Biochemist: One glutamate stands out at this site, on a face of strands made largely of small or nonpolar residues. It belongs to our target, an MmpS family membrane protein from Flavobacteriaceae.

The target sequence is: MKKTIYLLVFSLSFCLISCSSDDDSASEPRNIKYEITGNYAGRLTVVYSDKGGNSQTINVNSLPWSESLTVDSDISAIALAAGNSGVDNPGAEGESITLKIYRNGEVVEESTATATDNGFIELGISYSFDL

The starting minibinder, of 83 residues, is: SDLDEEELIEILERLIRRIQRLKDELSKRDPDVDEIAKLLDDIEKIIDGISKDDNIDDSDPRVRLRYVRAMADTLDELLDRRR

Backbone model:
């Protein structure tokens, strides 16, 4: 069996793959911060991706709010959503929220929403590590 | 609430069908299925996470829908990049 030739070919293939990824974000950390700011005074339901790509649902009663975590390397995308559609303690018309996702201290996604005449608000953003 | 959950399932099912179709097309021409398998695993995690979130009575179904829609849009964009 010509194991030596196959090992050299396999090693060369692995080296080329490693060289290709050296300039990509594969070597960059995945330190994520979710942030919600604004003057919305109502209760917010917040859903965000945890380190393993699973959704976490919490209630946020005051802004600003943030959550920091390091996302696992096998996760393709993450998301953050927030709002109140009349569940309990909505805010007022014209109040706003701004959602941000930071990666390694830099904003990678950002959006703002303004509450409707009944004080309802909803917004979602997402980020892909592979785009 | 029941209507919102049905909408979430429908969005995820359409995305799964699209990924499966793309996998079949790529397998015919130049198959690299590892990225497709990763995307399918990501969708499975989303579905599993939704199914485990069974105890939040004061949860806002519109916000959950926004989360899934945002995630589905991003995964859909990843699929478009691979065509």
């Amino acid at each position: 069996m010509k194991k030596t030739i196959y090992l050299l070919v396999f090693s060369l293939s692995f080296c080329l793959i490693s060289c290709s990824s050296d300039d990509d974000s594969a070597s960059e950390p995945r330190n994520i911060k979710y942030e919600i700011t604004g003057n919305y005074a109502g209760r917010l339901t917040v859903v965000y991706s945890d380190k393993g790509g699973n959704s976490q649902t919490i209630n946020v009663n005051s802004l600003p709010w943030s959550e920091s975590l390091t996302v696992d390397s096998d996760i393709s995308a993450i998301a953050l959503a927030a709002g109140n559609s009349g569940v309990d303690n909505p805010g007022a018309e014209g109040e706003s929220i701004t959602l941000k996702i930071y990666r390694n201290g830099e904003v990678v996604e950002e959006s703002t929403a303004t509450a409707t005449d009944n004080g309802f608000i909803e917004l979602g953003i997402s980020y892909s590590f592979d785009l | 609430s029941d209507l919102d959950e049905e909408e979430l399932i429908e969005i995820l099912e359409r995305l799964i069908r699209r990924i499966q179709r793309l996998k079949d097309e790529l397998s015919k021409r130049d198959p690299d299925v590892d990225e497709i398998a990763k995307l399918l695993d990501d969708i499975e995690k989303i579905i599993d996470g939704i199914s485990k979130d069974d105890n939040i009575d004061d949860s806002d179904p519109r916000v959950r829908l926004r989360y899934v829609r945002a995630m589905a849009d991003t995964l859909d964009e990843l699929l478009d990049r691979r065509r």

How do they meet?

Structural biologist: Every structure and binding effect here is computed, not measured. The binder lays helix 3 across the strands. Its R62 and R66 pair with that glutamate, E122, while its V63, Y67 and M71 cover the target around T45, V47 and A77 to A81. Each round mutates the template, the best design so far.

Biochemist: Could S27A with D57K boost affinity?

Structural biologist: Yes, predicted binding improves, and this becomes the template. Position 27, in helix 1, makes no lasting contact either way. In the loop before helix 3, K57 gains a backbone hydrogen bond to target S85. The binder repositions, and its S59 replaces its D60 in bonding to S85. Better seating of that loop may be the benefit.

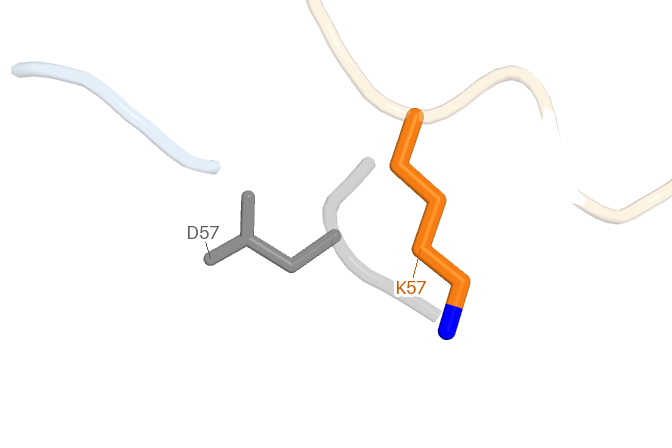
D57K, with the old binder laid onto the new pose and old side chains gray, new ones orange and target residues blue, though none is near enough to draw here. The close-ups each come from a single predicted structure, whose polar contacts are dashed; the discussion ignores those that don't recur across predictions.

Biochemist: Is binding impaired by E7A, R18K, D58T and R62H?

Structural biologist: Yes, in the prediction, so the template stands. R62, early in helix 3, lies against target F120 and forms a salt bridge with E122. Histidine, shorter and mostly neutral, meets only target S85. Positions 7 and 18 also lose their hydrogen bonds to the target's N-terminal stretch, so the blame may be shared.

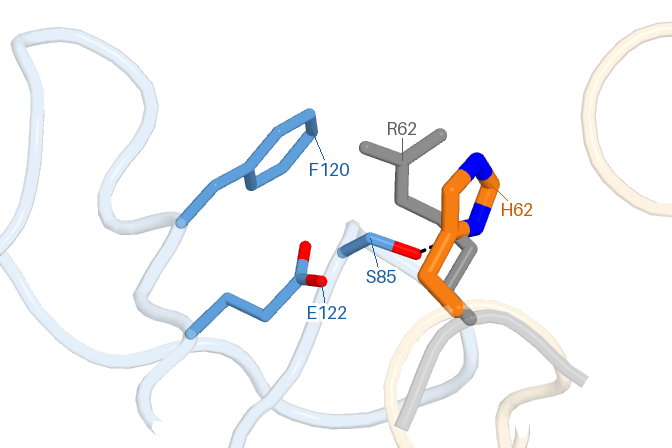
R62H, with target S85, F120 and E122.

Biochemist: Are D60V and L65M harmful or helpful?

Structural biologist: Helpful, the predictions say, and both enter the template. Valine, like aspartate, only grazes target T45 and T57, and M65 brushes target L12. The binder moves, and helix 1 picks up the target's hydrophobic N-terminal stretch. Removing a charge beside the strands may help, but the mutations' own contacts explain little.

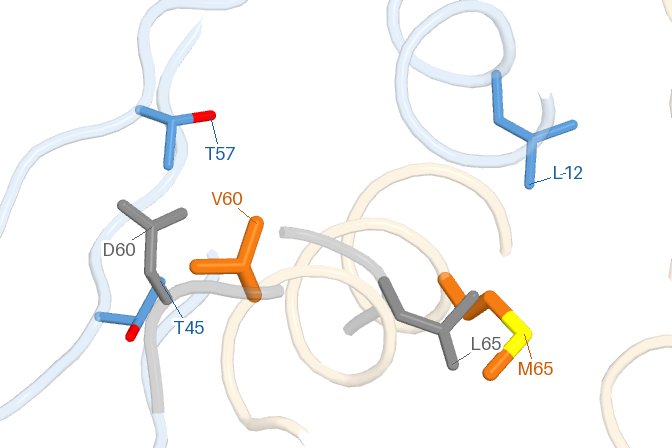
D60V and L65M, with target L12, T45 and T57.

Biochemist: E5M with A70T: keep or toss?

Structural biologist: Toss; predicted binding worsens sharply. Position 5 touches target K2 either way. A70, midway along helix 3, sits against target G124 and I125, with a backbone hydrogen bond to S126. Threonine stays in contact but loses the bond. I suspect a branched side chain props the helix off the strand.

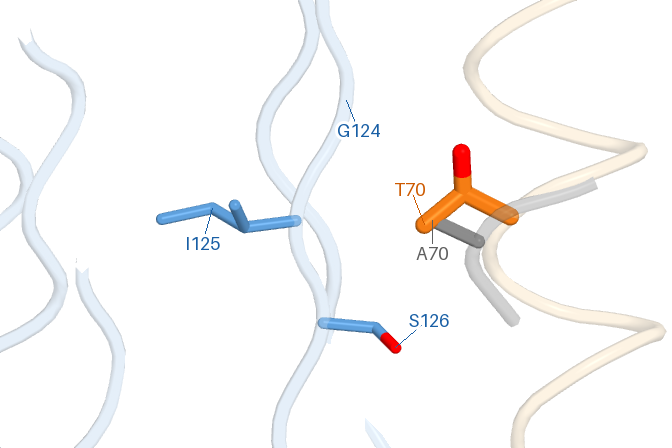
A70T, with target G124, I125 and S126.

Biochemist: Could D58M and Y67F strengthen binding?

Structural biologist: No, they are predicted to reduce it. Y67 rests on target V47, Y48, S55 and A79 and hydrogen-bonds to S49. Phenylalanine keeps the packing but lacks the hydroxyl for that bond. In the loop, M58 also gives up the aspartate's hydrogen bond to target Y6. Either loss could matter.

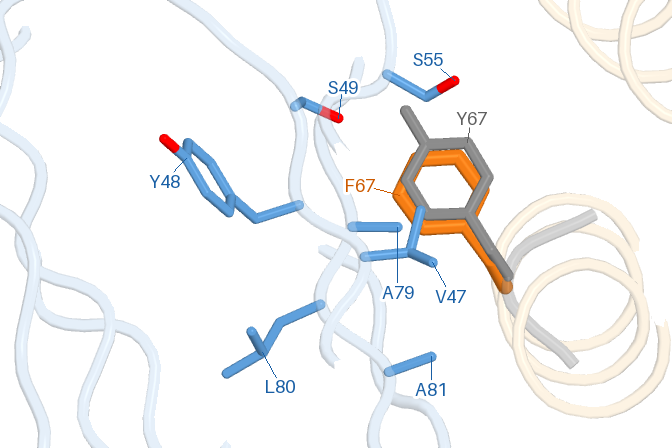
Y67F, with target V47, Y48, S49, S55 and A79 to A81.

Biochemist: Do I9K and P61I impair binding?

Structural biologist: Yes, badly, as modelled. Binder I9 touches target I5, and P61 touches target Y6 and V9. Neither replacement holds a contact, and the binder shifts. Lysine suits a greasy patch poorly, and proline may help set the start of helix 3.

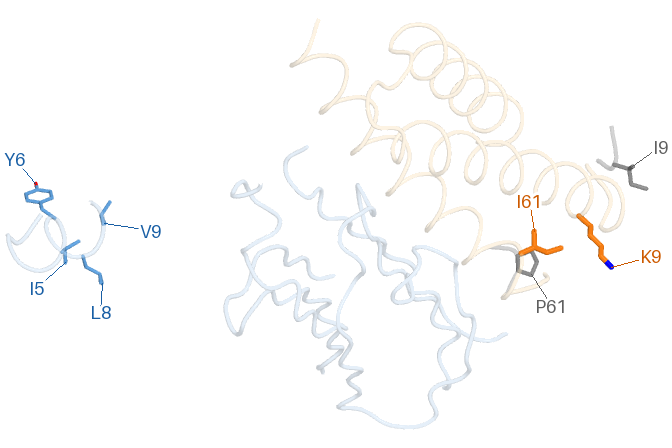
P61I and I9K, with target I5, Y6, L8 and V9.

Biochemist: Are S59P and Y67I harmful or helpful?

Structural biologist: Very harmful, apparently: no reliable complex is predicted. Proline has neither the hydroxyl nor the backbone NH that serine can offer target S85. Isoleucine lacks tyrosine's broad ring and cannot hydrogen-bond to target S49. Both are plausible causes.

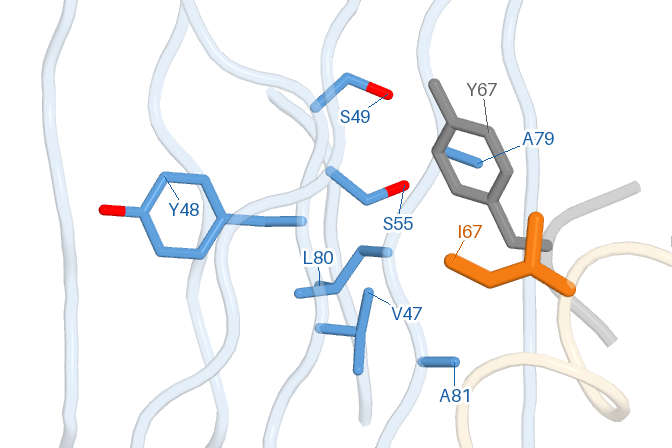
Y67I, with target V47, Y48, S49, S55 and A79 to A81.

Biochemist: Keep or toss L12I with V60A?

Structural biologist: Toss; computed binding falls steeply. Binder L12, in helix 1, touches target I5 and V9, but isoleucine does not, and neighboring contacts go as the binder moves. A60 only skims target T45, losing T57. Such light contacts hardly account for so large a drop.

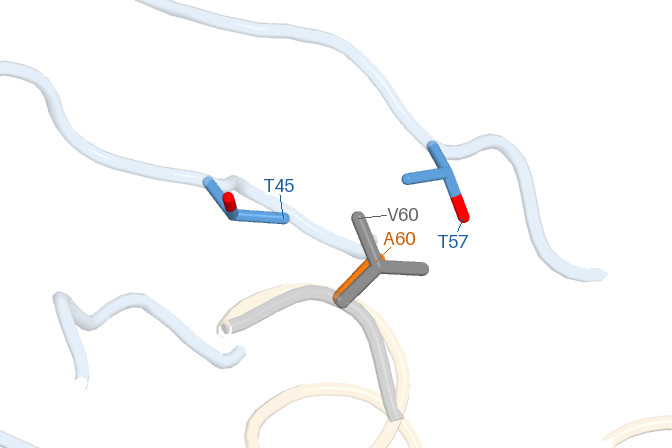
V60A, with target T45 and T57.

Biochemist: Could T74L and L79I raise affinity?

Structural biologist: No, predicted binding stays about level, and the template is unchanged. Late in helix 3, leucine trades T74's hydrogen bond to target S126 for packing along S126, Y127 and S128, perhaps an even exchange. Position 79 stays clear of the target.

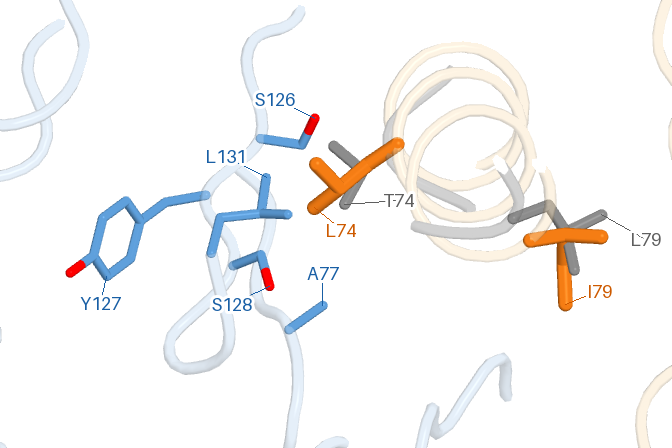
T74L and L79I, with target A77, S126, Y127, S128 and L131.

Biochemist: Is binding impaired by E5Y, K23I, R64K and M71F?

Structural biologist: Yes, severely; the prediction finds no convincing way to dock it. In the template, M71 fits against target L16, A77 and I78, where a rigid ring might crowd. But R64 also hydrogen-bonds to target T57, and E5 and K23 touch the N-terminal stretch, so this round cannot single out a cause.

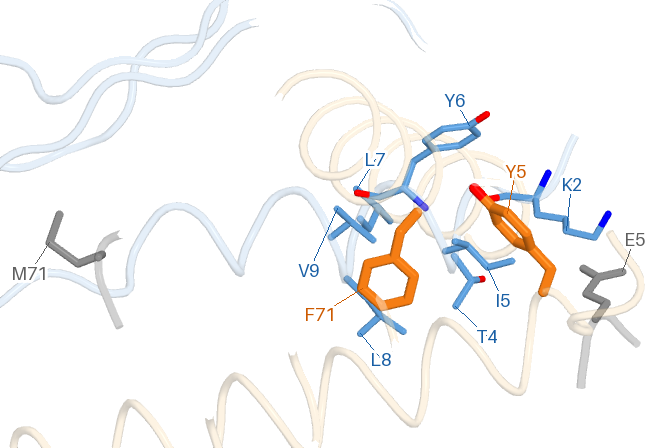
M71F and E5Y, laid onto the earlier pose, with target K2 and T4 to V9.

Biochemist: L8N and V63I: harmful or helpful?

Structural biologist: Harmful, by the prediction. In helix 1, polar N8 loses leucine's contact with target I5. V63 nestles among target T45, V47, A81, A82 and G83; isoleucine keeps these and reaches E122 as the binder shifts. That shallow spot may have little room for extra bulk.

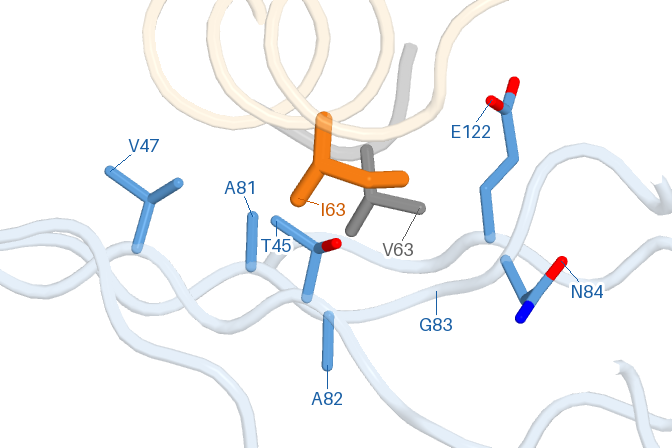
V63I, with the old binder laid onto the new pose, and target T45, V47, A81 to N84 and E122.

Biochemist: K23I, V63T, R64K and V68I: keep or toss?

Structural biologist: Keep; predicted binding improves, giving a new template. Helix 1 trades contacts on the N-terminal stretch for the strands: I23 lies against target S76 and A77, I16 meets target S55, and Q20 hydrogen-bonds to the backbone of target A77. T63 keeps most of valine's contacts, K64 still bonds to target T57, and I68 loses touch with target L12. Helix 1's new footing may explain the gain. Since K23I and R64K work here, E5Y or M71F looks likelier to explain the earlier collapse.

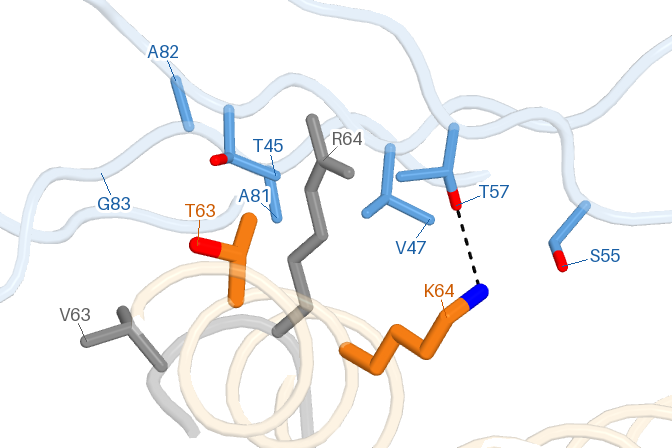
V63T and R64K, with the old binder laid onto the new pose, and target T45, V47, S55, T57 and A81 to G83.

Biochemist: Could N55S and M71Y boost binding?

Structural biologist: No, predicted binding drops a long way. Loop position 55 is out of contact before and after. Y71 keeps methionine's contacts with target A77, I78 and A79 and adds hydrogen bonds to S49 and the A77 backbone, so the contacts don't explain it. Still, both designs with a ring here fare badly, suggesting that a flexible chain fits better.

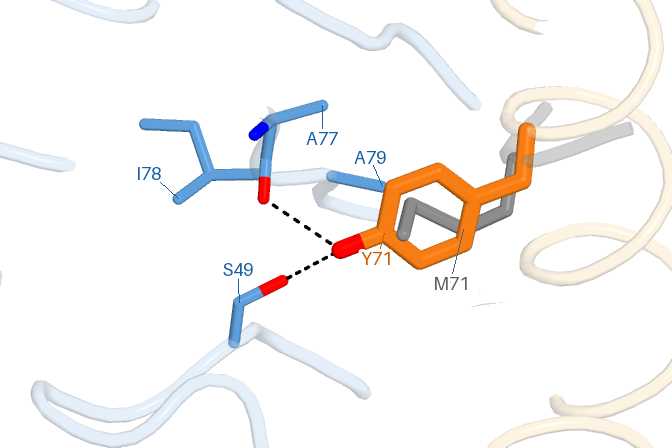
M71Y, with target S49, A77, I78 and A79.

Biochemist: Do E10R and R66A impair binding?

Structural biologist: No, predicted binding is roughly preserved, and the template stays. Position 10 remains off the interface. R66 lies against target A81 and L123, whereas alanine touches E122. Binder R69 gains a salt bridge to E122, which may compensate.

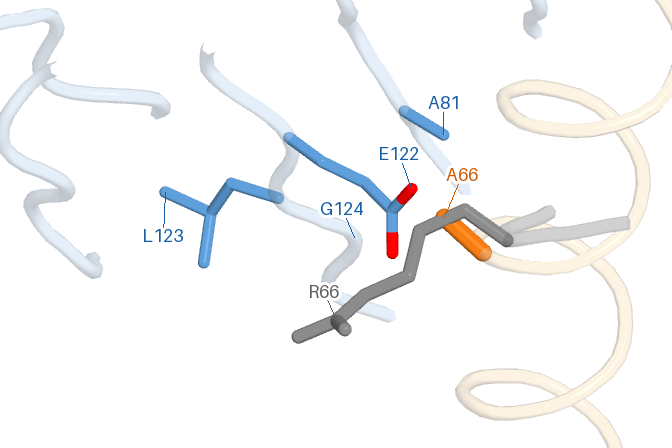
R66A, with target A81, E122, L123 and G124.

Biochemist: Are I36M and T63V harmful or helpful?

Structural biologist: Neither, the predictions suggest, so we keep the template. M36, in helix 2, just brushes target L12. Valine covers the same spot as the similarly sized threonine, plus target G83. So the hydroxyl at 63 probably isn't what drove the earlier gain.

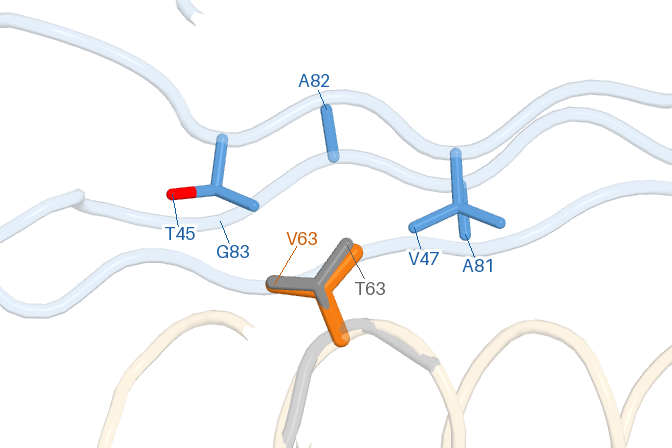
T63V, with target T45, V47 and A81 to G83.

Biochemist: Keep or toss D24Q, I36K, D58N and V60T?

Structural biologist: Toss; modelled binding worsens. D24, in helix 1, touches target I75 and hydrogen-bonds to the S76 backbone; the longer glutamine bonds to the backbone of target D74 instead. The other positions make little or no contact. The binder shifts and R62 loses target F120 and E122, which may be the cost.

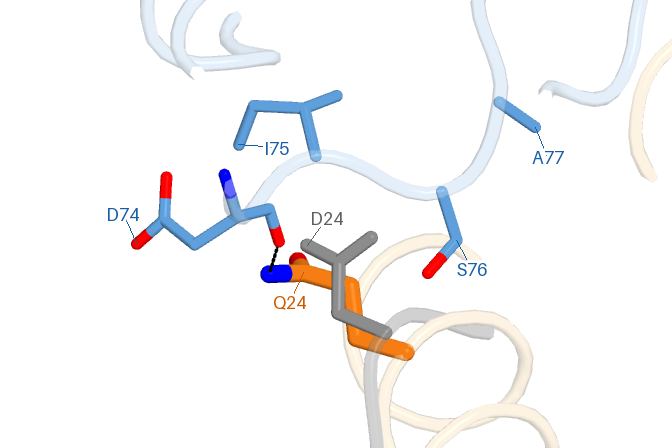
D24Q, with target D74, I75, S76 and A77.

Biochemist: Could Q20M and L78N improve affinity?

Structural biologist: No, predicted binding is far weaker, with no dependable complex. Q20 touches target G53, and methionine cannot replace its amide in bonding to the backbone of target A77. Near the end of helix 3, L78 meets target L131, a poor partner for polar asparagine. Either could be responsible.

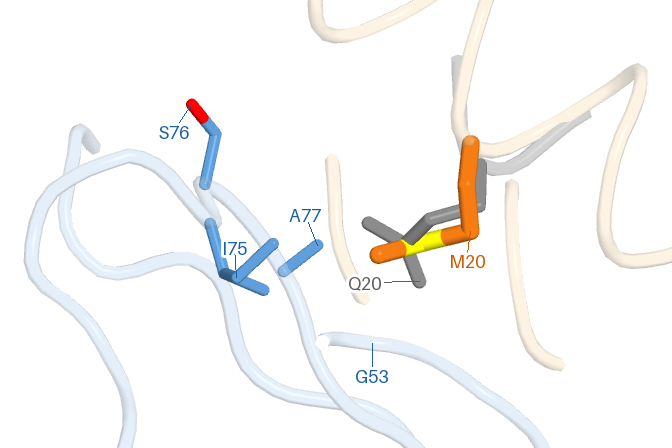
Q20M, laid onto the earlier pose, with target G53, I75, S76 and A77.

Biochemist: Which design comes out best?

Structural biologist: The one carrying K23I, S27A, D57K, D60V, V63T, R64K, L65M and V68I. It is predicted to bind far better than the start, with a confidently modelled interface.

Its sequence is: SDLDEEELIEILERLIRRIQRLIDELAKRDPDVDEIAKLLDDIEKIIDGISKDDNIKDSVPRTKMRYIRAMADTLDELLDRRR

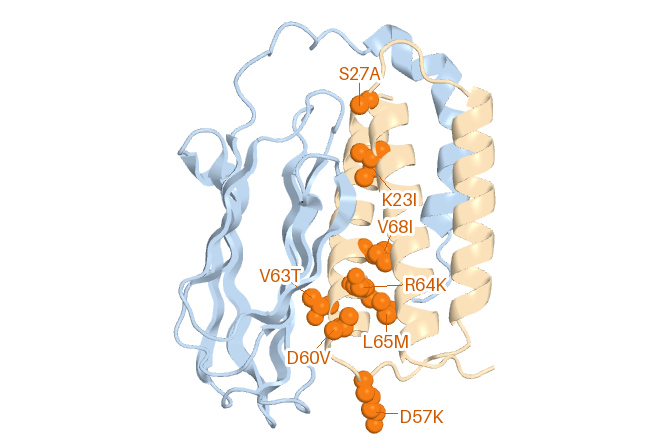
The final complex, with the target pale blue, the binder pale orange and side chains that differ from the start as orange spheres.

Biochemist: So what does this target want from a binder?

Structural biologist: The predictions favor a helix lying close along the strands, though mutations always come in groups, so each preference is an inference. At its center, the binder needs threonine or valine at 63 by target T45 and V47, tyrosine at 67 reaching target S49, small alanine at 70 by target G124, and flexible methionine at 71 over target A77 to A79.

At one end, binder S59 bonds to target S85 and R62 pairs with target E122; at the other, L78 meets target L131. Helix 1 adds nonpolar I23 and hydrogen-bonding Q20 and D24 around target S76 and A77. Positions 66 and 74 appear more tolerant.

The predictions argue against extra bulk at 63 or 70, rings at 71, and giving up the tyrosine at 67 or the salt bridge at 62. Added contacts alone do not ensure better predicted binding.